# Nanobody variants against a Cellvibrio protein

The target is the Regulator of ribonuclease activity B domain-containing protein from Cellvibrio.

Target sequence: MEFPNDDDGGLLQMLHEHGIDLTAPMDLEFGVHCPDEATALQIETALQAAGYKAHALYDEGDLEEGEVMTAENEESWPFWAVVVFINMVPEYHEIQRIQAHLNELAGPLGGKSDGWGAVIE

Starting nanobody, numbered sequentially along the chain: QVQLQESGGGLVQAGGSLRLSCAASGFTISTYLMGWYRQAPGKEREFVAAISKKSSIAYADSVKGRFTISRDNAKNTVYLQMNSLKPEDTAVYYCAAWDAKDPDSPDYWGQGTQVTVSS

Structure prediction before any mutation:
Amino acid sequence: MEFPNDDDGGLLQMLHEHGIDLTAPMDLEFGVHCPDEATALQIETALQAAGYKAHALYDEGDLEEGEVMTAENEESWPFWAVVVFINMVPEYHEIQRIQAHLNELAGPLGGKSDGWGAVIE
Amino acid sequence: QVQLQESGGGLVQAGGSLRLSCAASGFTISTYLMGWYRQAPGKEREFVAAISKKSSIAYADSVKGRFTISRDNAKNTVYLQMNSLKPEDTAVYYCAAWDAKDPDSPDYWGQGTQVTVSS
């Protein structure tokens, strides 16, 4: 099966190429990037109220030893996040819908949907 | 010249950590899915982890919770942080770049870096 040529479609295509059964439920994790701890806790609460299994966490980032935070390496900074756990069939439109819904709920609080993850056997 | 160059491999005791890097030259990784694969002696190459053009990630079950893939588009580099290493993780680790426009196989492969985990 062919997927749209975008970020989510590309990852689904790669999973398909590795023989993963995309018609079966699998454990997915959806990320929400948060500007600070207080915001992460507010977003966690909002997402839980909407029915999601959500947990705030601190991601230690990817700065190299001896490296300091600069504007040029912002992608590697530590950050707060809320992770949403969903067991679902990884259907493209549903993955898109969930990310949009997380943005809708988290956006007013300063959060932003930040991709999703899968574990493959 | 297009290249993927892995570094950071080596010998480590079980329970230890290593951080692999894969620096790309001759193209920008920002439009590619990036991944790590490994091949132990006498075994087929197996998937380890992949990261989409943005932040979406897939892990093999055998490494989930121990390994973390990440990317830094500004440095044109992808990483694999490997924690709680086991002797079973011993392999040559390969970086790969995959363009979703060609869904059949990675466009580019690195030459590999050896990781050896002793008991």

All structures and effects on binding here are computed rather than measured.

## 1. K54->R

Problem: In the binder's CDR2, K54 rests against target D7 and hydrogen-bonds to it through the backbone. Can arginine, also positive, take its place?

Solution: Predicted affinity is lower, so the starting design remains the current lead. The variant cannot be placed reliably on the target, leaving the cause unclear.

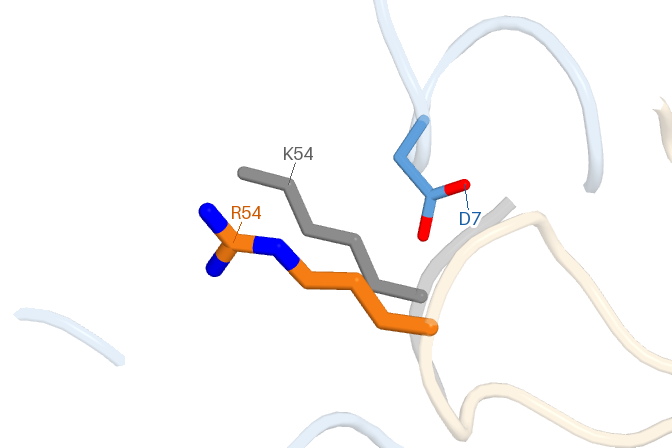
K54->R beside target D7, with the old side chain gray, the new one orange and the target's residues blue. These views use one predicted model apiece and draw its polar contacts as dashes; the discussion ignores those that don't recur across predictions.

## 2. D104->G

Problem: Binder D104, in CDR3, sits near the like charge of target E17. What does removing its side chain do?

Solution: Predicted affinity is about the same, and the swap is dropped. Glycine only grazes E17, and any repulsion it relieves seems to matter little.

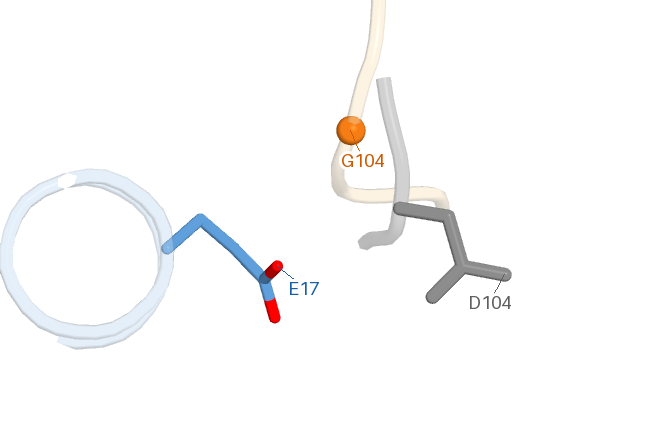
D104->G near target E17.

## 3. A100->S

Problem: Binder A100, in CDR3, just brushes target N5 and G10. What follows from adding a hydroxyl?

Solution: The calculation is essentially indifferent, so alanine stays. Serine hydrogen-bonds to N5, and binder A58 gains contact with target I120. The new bond may merely replace one with water.

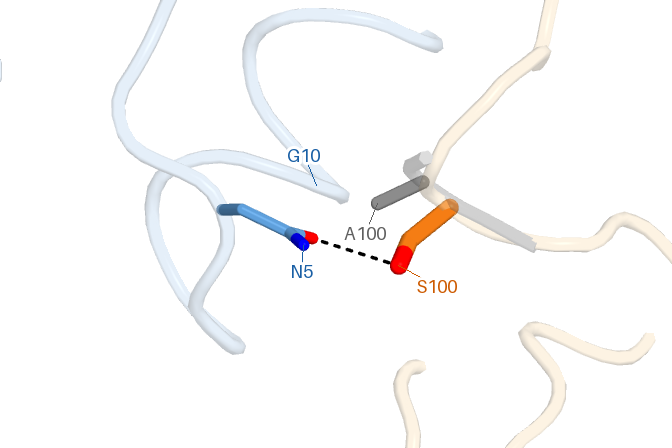
A100->S with target N5 and G10.

## 4. I57->L

Problem: Binder I57, in CDR2, pairs backbone to backbone with target strand residues W116 and A118. How does its isomer leucine fare?

Solution: No real change in affinity is expected, and the swap is not kept. Leucine makes the same backbone bonds and offers similar hydrophobic bulk.

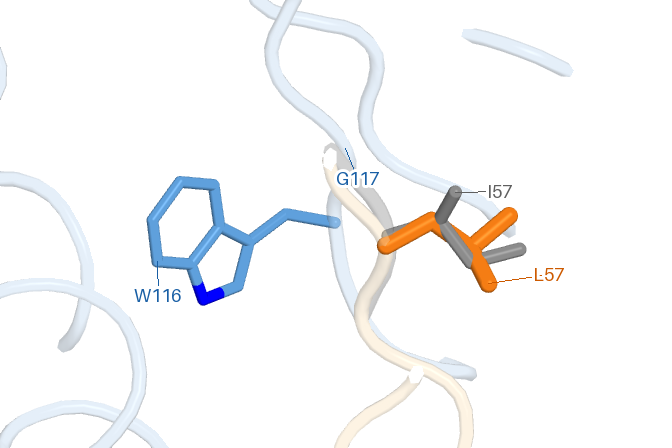
I57->L beside target W116 and G117.

## 5. D104->N

Problem: Binder D104 lies close to the negative target E17. What happens with a neutral side chain of similar shape?

Solution: Predicted affinity hardly moves, and aspartate remains. The asparagine's backbone hydrogen-bonds to E17, and binder A58 meets target I120. Again, the charge appears unimportant.

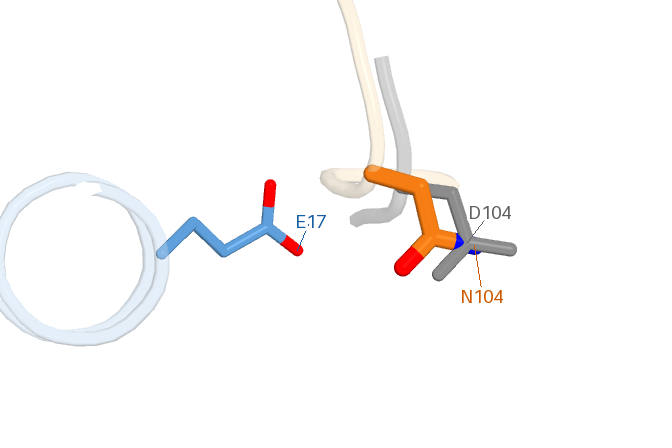
D104->N near target E17.

## 6. S52->R

Problem: Binder S52, in CDR2, hydrogen-bonds to D7 on a target helix. How does a long, positive side chain do beside this acid?

Solution: The calculation strongly disfavors it, and serine stays. No dependable model of the complex emerges. Arginine may be too large for the site, whatever its charge offers.

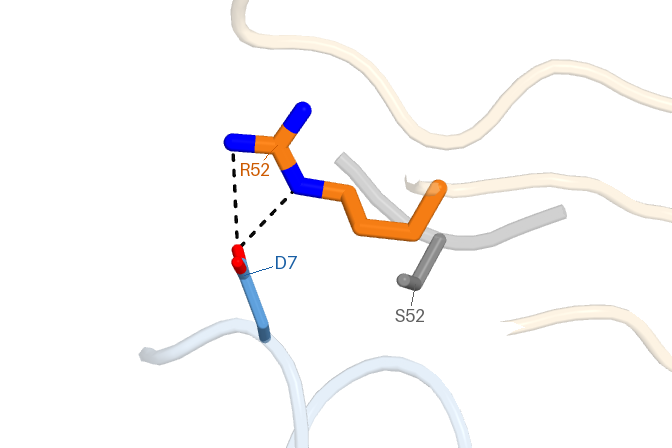
S52->R beside target D7.

## 7. I57->T

Problem: Binder I57 forms backbone hydrogen bonds with target W116 and A118. What is the effect of the smaller, polar threonine?

Solution: Predicted affinity is much higher, and this variant becomes the current lead. The backbone bonds persist, and binder W98 now rests against target H18. The contacts do not explain so large a gain. Threonine keeps the beta branching that suits a strand while adding polarity, a combination that isoleucine and leucine lack and this site may prefer.

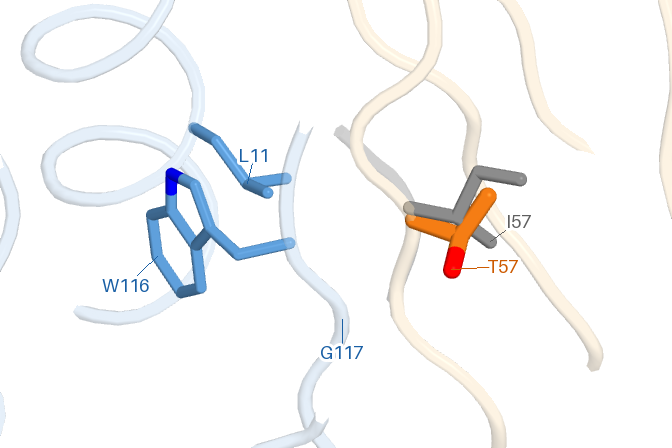
I57->T with target L11, W116 and G117.

## 8. K54->R

Problem: Binder K54 still lies against target D7, with a backbone hydrogen bond to it. How does arginine fare with T57 in place?

Solution: It is expected to reduce affinity sharply, so lysine stays. Arginine keeps both D7 contacts, but neighboring binder S55 loses its hydrogen bonds and packing with target D114. The larger group may shift the loop.

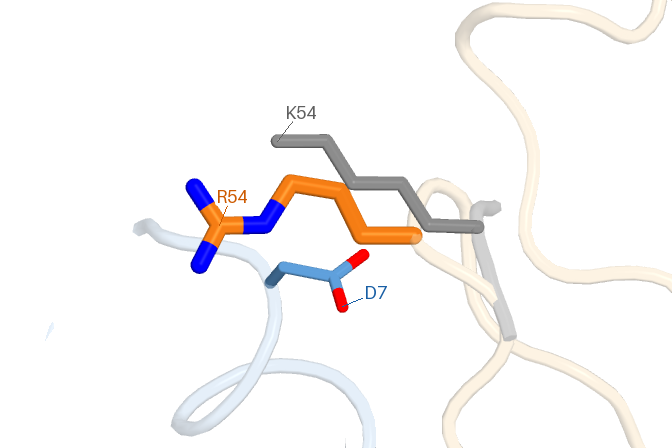
K54->R next to target D7.

## 9. S56->G

Problem: Binder S56, in CDR2, sits against target W116 and hydrogen-bonds to its backbone. What does glycine do here?

Solution: Predicted affinity is far lower, and the swap is rejected. Glycine only skims target D7, L11 and W116. Binder S55 gains a bond to the backbone of target G115, and binder N73 packs against target E75, but these apparently cannot offset the lost serine bond and a more flexible loop.

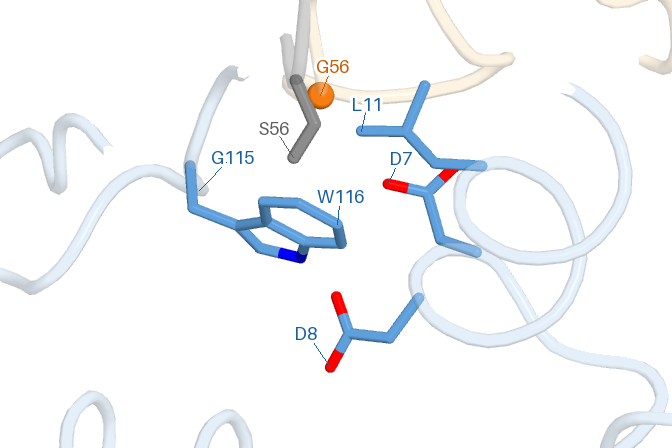
S56->G among target D7, D8, L11, G115 and W116.

## 10. P103->H

Problem: Binder P103, in CDR3, leans on target helix residues Q13 and E17. Can histidine serve instead?

Solution: The calculation disfavors it, so proline stays. Histidine touches the same two residues, and the backbone of binder A74 gains a bond to target E75. However, binder S55 loses its contacts with target D114, so the cost may arise away from the swap.

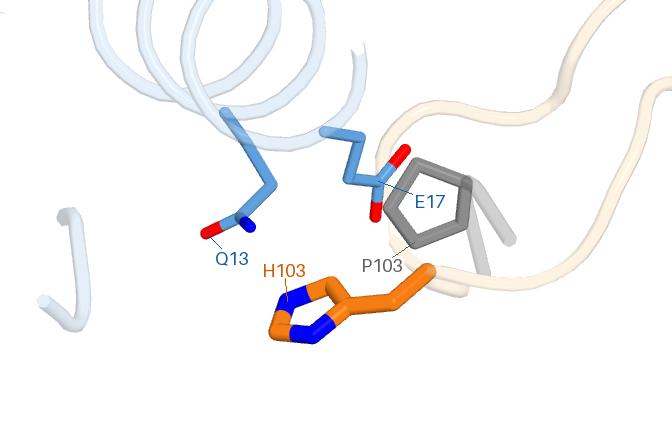
P103->H against target Q13 and E17.

## 11. A58->L

Problem: Binder A58, in CDR2, scarcely reaches target L11, M14, L15 and A118. What happens with a larger hydrophobic side chain?

Solution: The swap is expected to enhance affinity and joins T57 in the current lead. Leucine packs against all four residues and target I120, probably filling a hydrophobic hollow between helix and strand.

Elsewhere, binder S56 meets target L11, and binder D72 and A74 add contacts with target E75. The gain comes even though binder Y37 loses its bond to target H18 and binder S55 loses some contact with target D114.

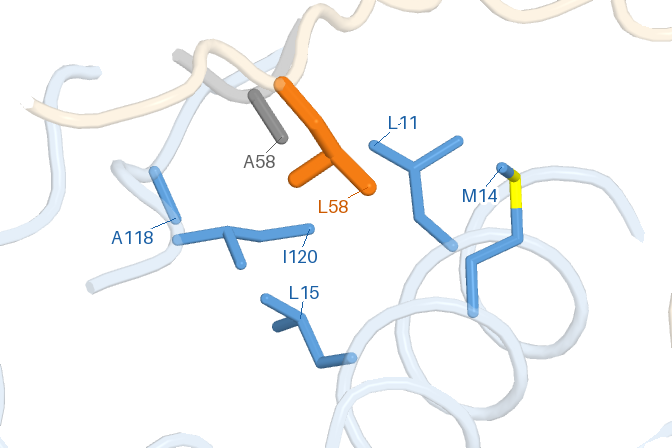
A58->L among target L11, M14, L15, A118 and I120.

## 12. L58->V

Problem: Binder L58 contacts target L11, M14, L15, A118 and I120. How does the shorter, beta-branched valine compare?

Solution: Predicted affinity is lower, and leucine is retained. Valine no longer packs against A118, and binder S56 loses contact with L11. Binder Y37 regains its bond to target H18, and the charge of binder D61 is no longer near target E121, yet leucine's reach seems to count for more.

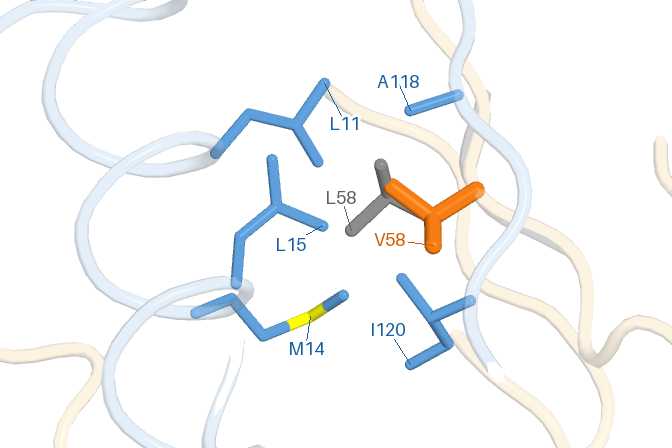
L58->V among target L11, M14, L15, A118 and I120.

## 13. W98->L

Problem: In the current lead, CDR3 residue W98 lies against target M14. What comes of trading its rings for leucine?

Solution: This variant is favored by the calculation and becomes the current lead. Leucine keeps the M14 contact, while target L11 gains packing from binder L33 and loses it from binder S56. A smaller hydrophobic group may let the target helix settle more comfortably.

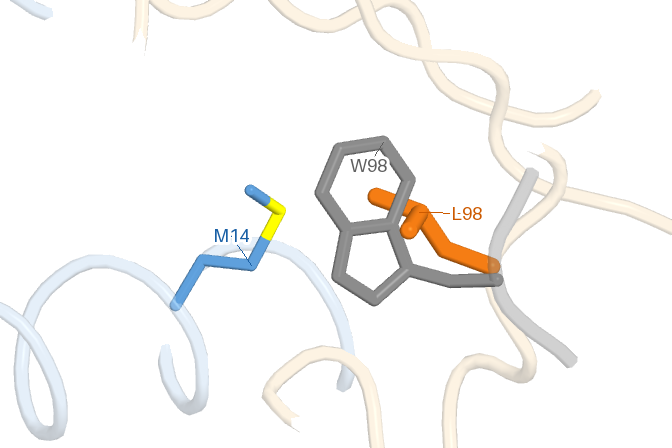
W98->L beside target M14.

## 14. P103->H

Problem: Binder P103 now touches target Q13 and M14. How does histidine fare with L58 and L98 present?

Solution: This time predicted affinity is about level, and proline stays. Histidine contacts target G10, Q13, M14 and E17 and hydrogen-bonds to E17. Packing shifts elsewhere, including losses at target D7 and G115, which may cancel the benefit. A swap's effect can depend on its background.

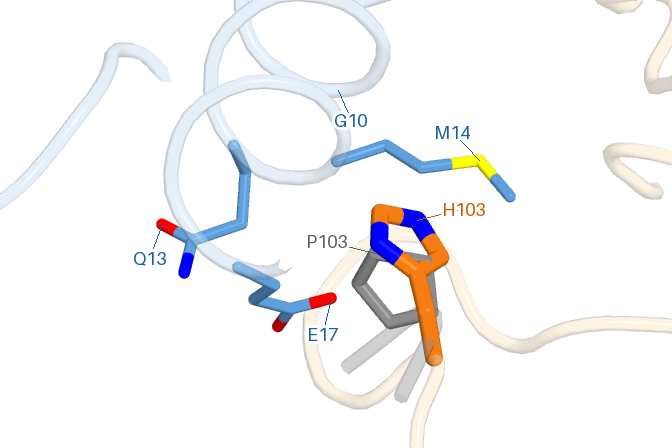
P103->H with target G10, Q13, M14 and E17.

## 15. D104->E

Problem: Binder D104 now packs against target E17 despite their shared charge. What does a longer acid do?

Solution: The calculation shows no clear preference, so aspartate is kept. Glutamate has the same contact and charge pairing, consistent with a tolerant position.

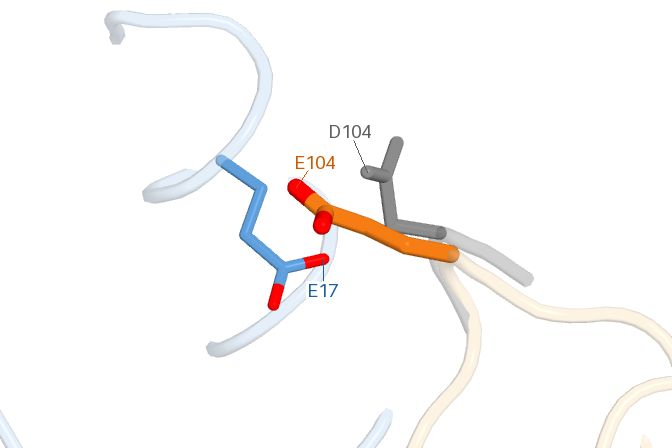
D104->E near target E17.

## 16. S56->F

Problem: Binder S56 nestles against target G115 and W116, bonding to the latter's backbone. How does an aromatic ring suit this spot?

Solution: It is expected to reduce affinity greatly, and serine remains. The model finds no trustworthy binding arrangement. Phenylalanine probably crowds the site and, like glycine, lacks the hydroxyl.

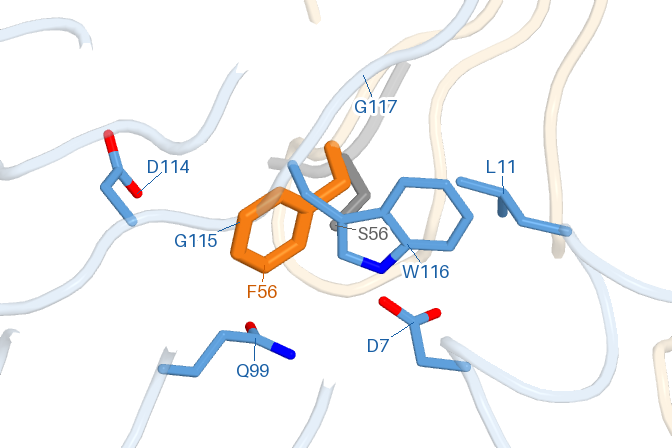
S56->F laid onto the earlier design's pose, near target D7, L11, Q99 and D114 through G117.

## 17. K54->P

Problem: In the current lead, binder K54 makes only glancing contact with target D7. What happens when proline stiffens the loop here?

Solution: Predicted affinity falls, and lysine stays. Proline packs against D7, but binder S52 and K53 lose their hydrogen bonds to it. The ring may force the loop out of the shape those bonds need.

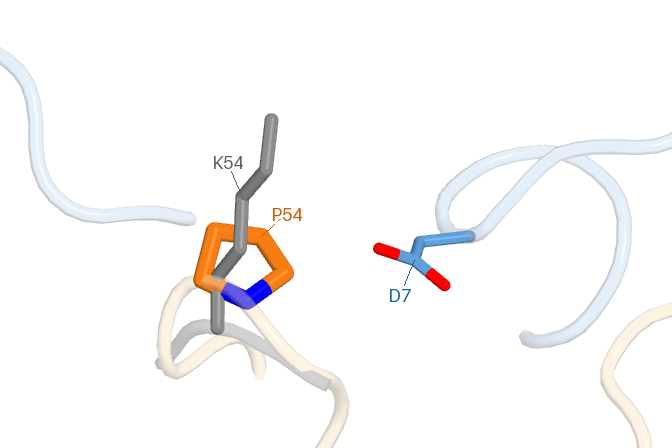
K54->P beside target D7.

## 18. Y59->V

Problem: Binder Y59, in CDR2, pairs its backbone with those of target A118 and I120. What changes with valine?

Solution: Expected affinity is much the same, and tyrosine is kept. The backbone bonds survive, valine touches target V119, and binder S55 gains a bond to the backbone of target D114. These gains may be offset as binder K64 loses its salt bridge with target E29 and binder L33 parts from target L11.

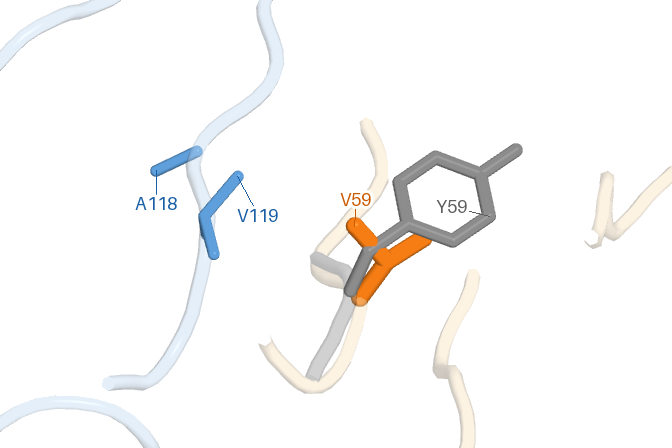
Y59->V with target A118 and V119.

## What this target wants from a binder

The best design carries I57->T, A58->L and W98->L. Its predicted affinity is much higher than the start's, and its interface is modelled with confidence.

Final sequence: QVQLQESGGGLVQAGGSLRLSCAASGFTISTYLMGWYRQAPGKEREFVAAISKKSSTLYADSVKGRFTISRDNAKNTVYLQMNSLKPEDTAVYYCAALDAKDPDSPDYWGQGTQVTVSS

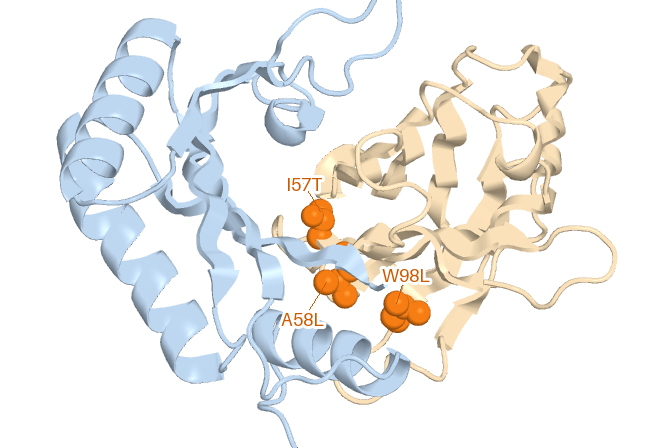
The final complex, with the target pale blue, the binder pale orange and the side chains that differ from the start as orange spheres.

The predictions favor a CDR2 that pairs its backbone, at positions 57 and 59, with target W116, A118 and I120. Threonine is preferred at 57, while 59 accepts tyrosine or valine. Between them, leucine at 58 reaches the hydrophobic patch around target L11, M14 and L15 and does better than alanine or valine. In CDR3, leucine at 98 is preferred to tryptophan against target M14.

The calculation also favors small hydrogen-bonding serines at binder 52 and 56, facing target D7 and W116, and lysine at 54. Contact between binder S55 and target D114 seems worth preserving. The binder's framework adds salt bridges from R19, K64 and K75 to target D62, E29 and E67 respectively, though no swap tests those positions.

The swaps to avoid, by these predictions, are arginine at binder 52, arginine or proline at 54, and glycine or phenylalanine at 56. Histidine at 103 is neutral at best, and neither a hydroxyl at 100 nor removal of the charge at 104 brings a computed gain.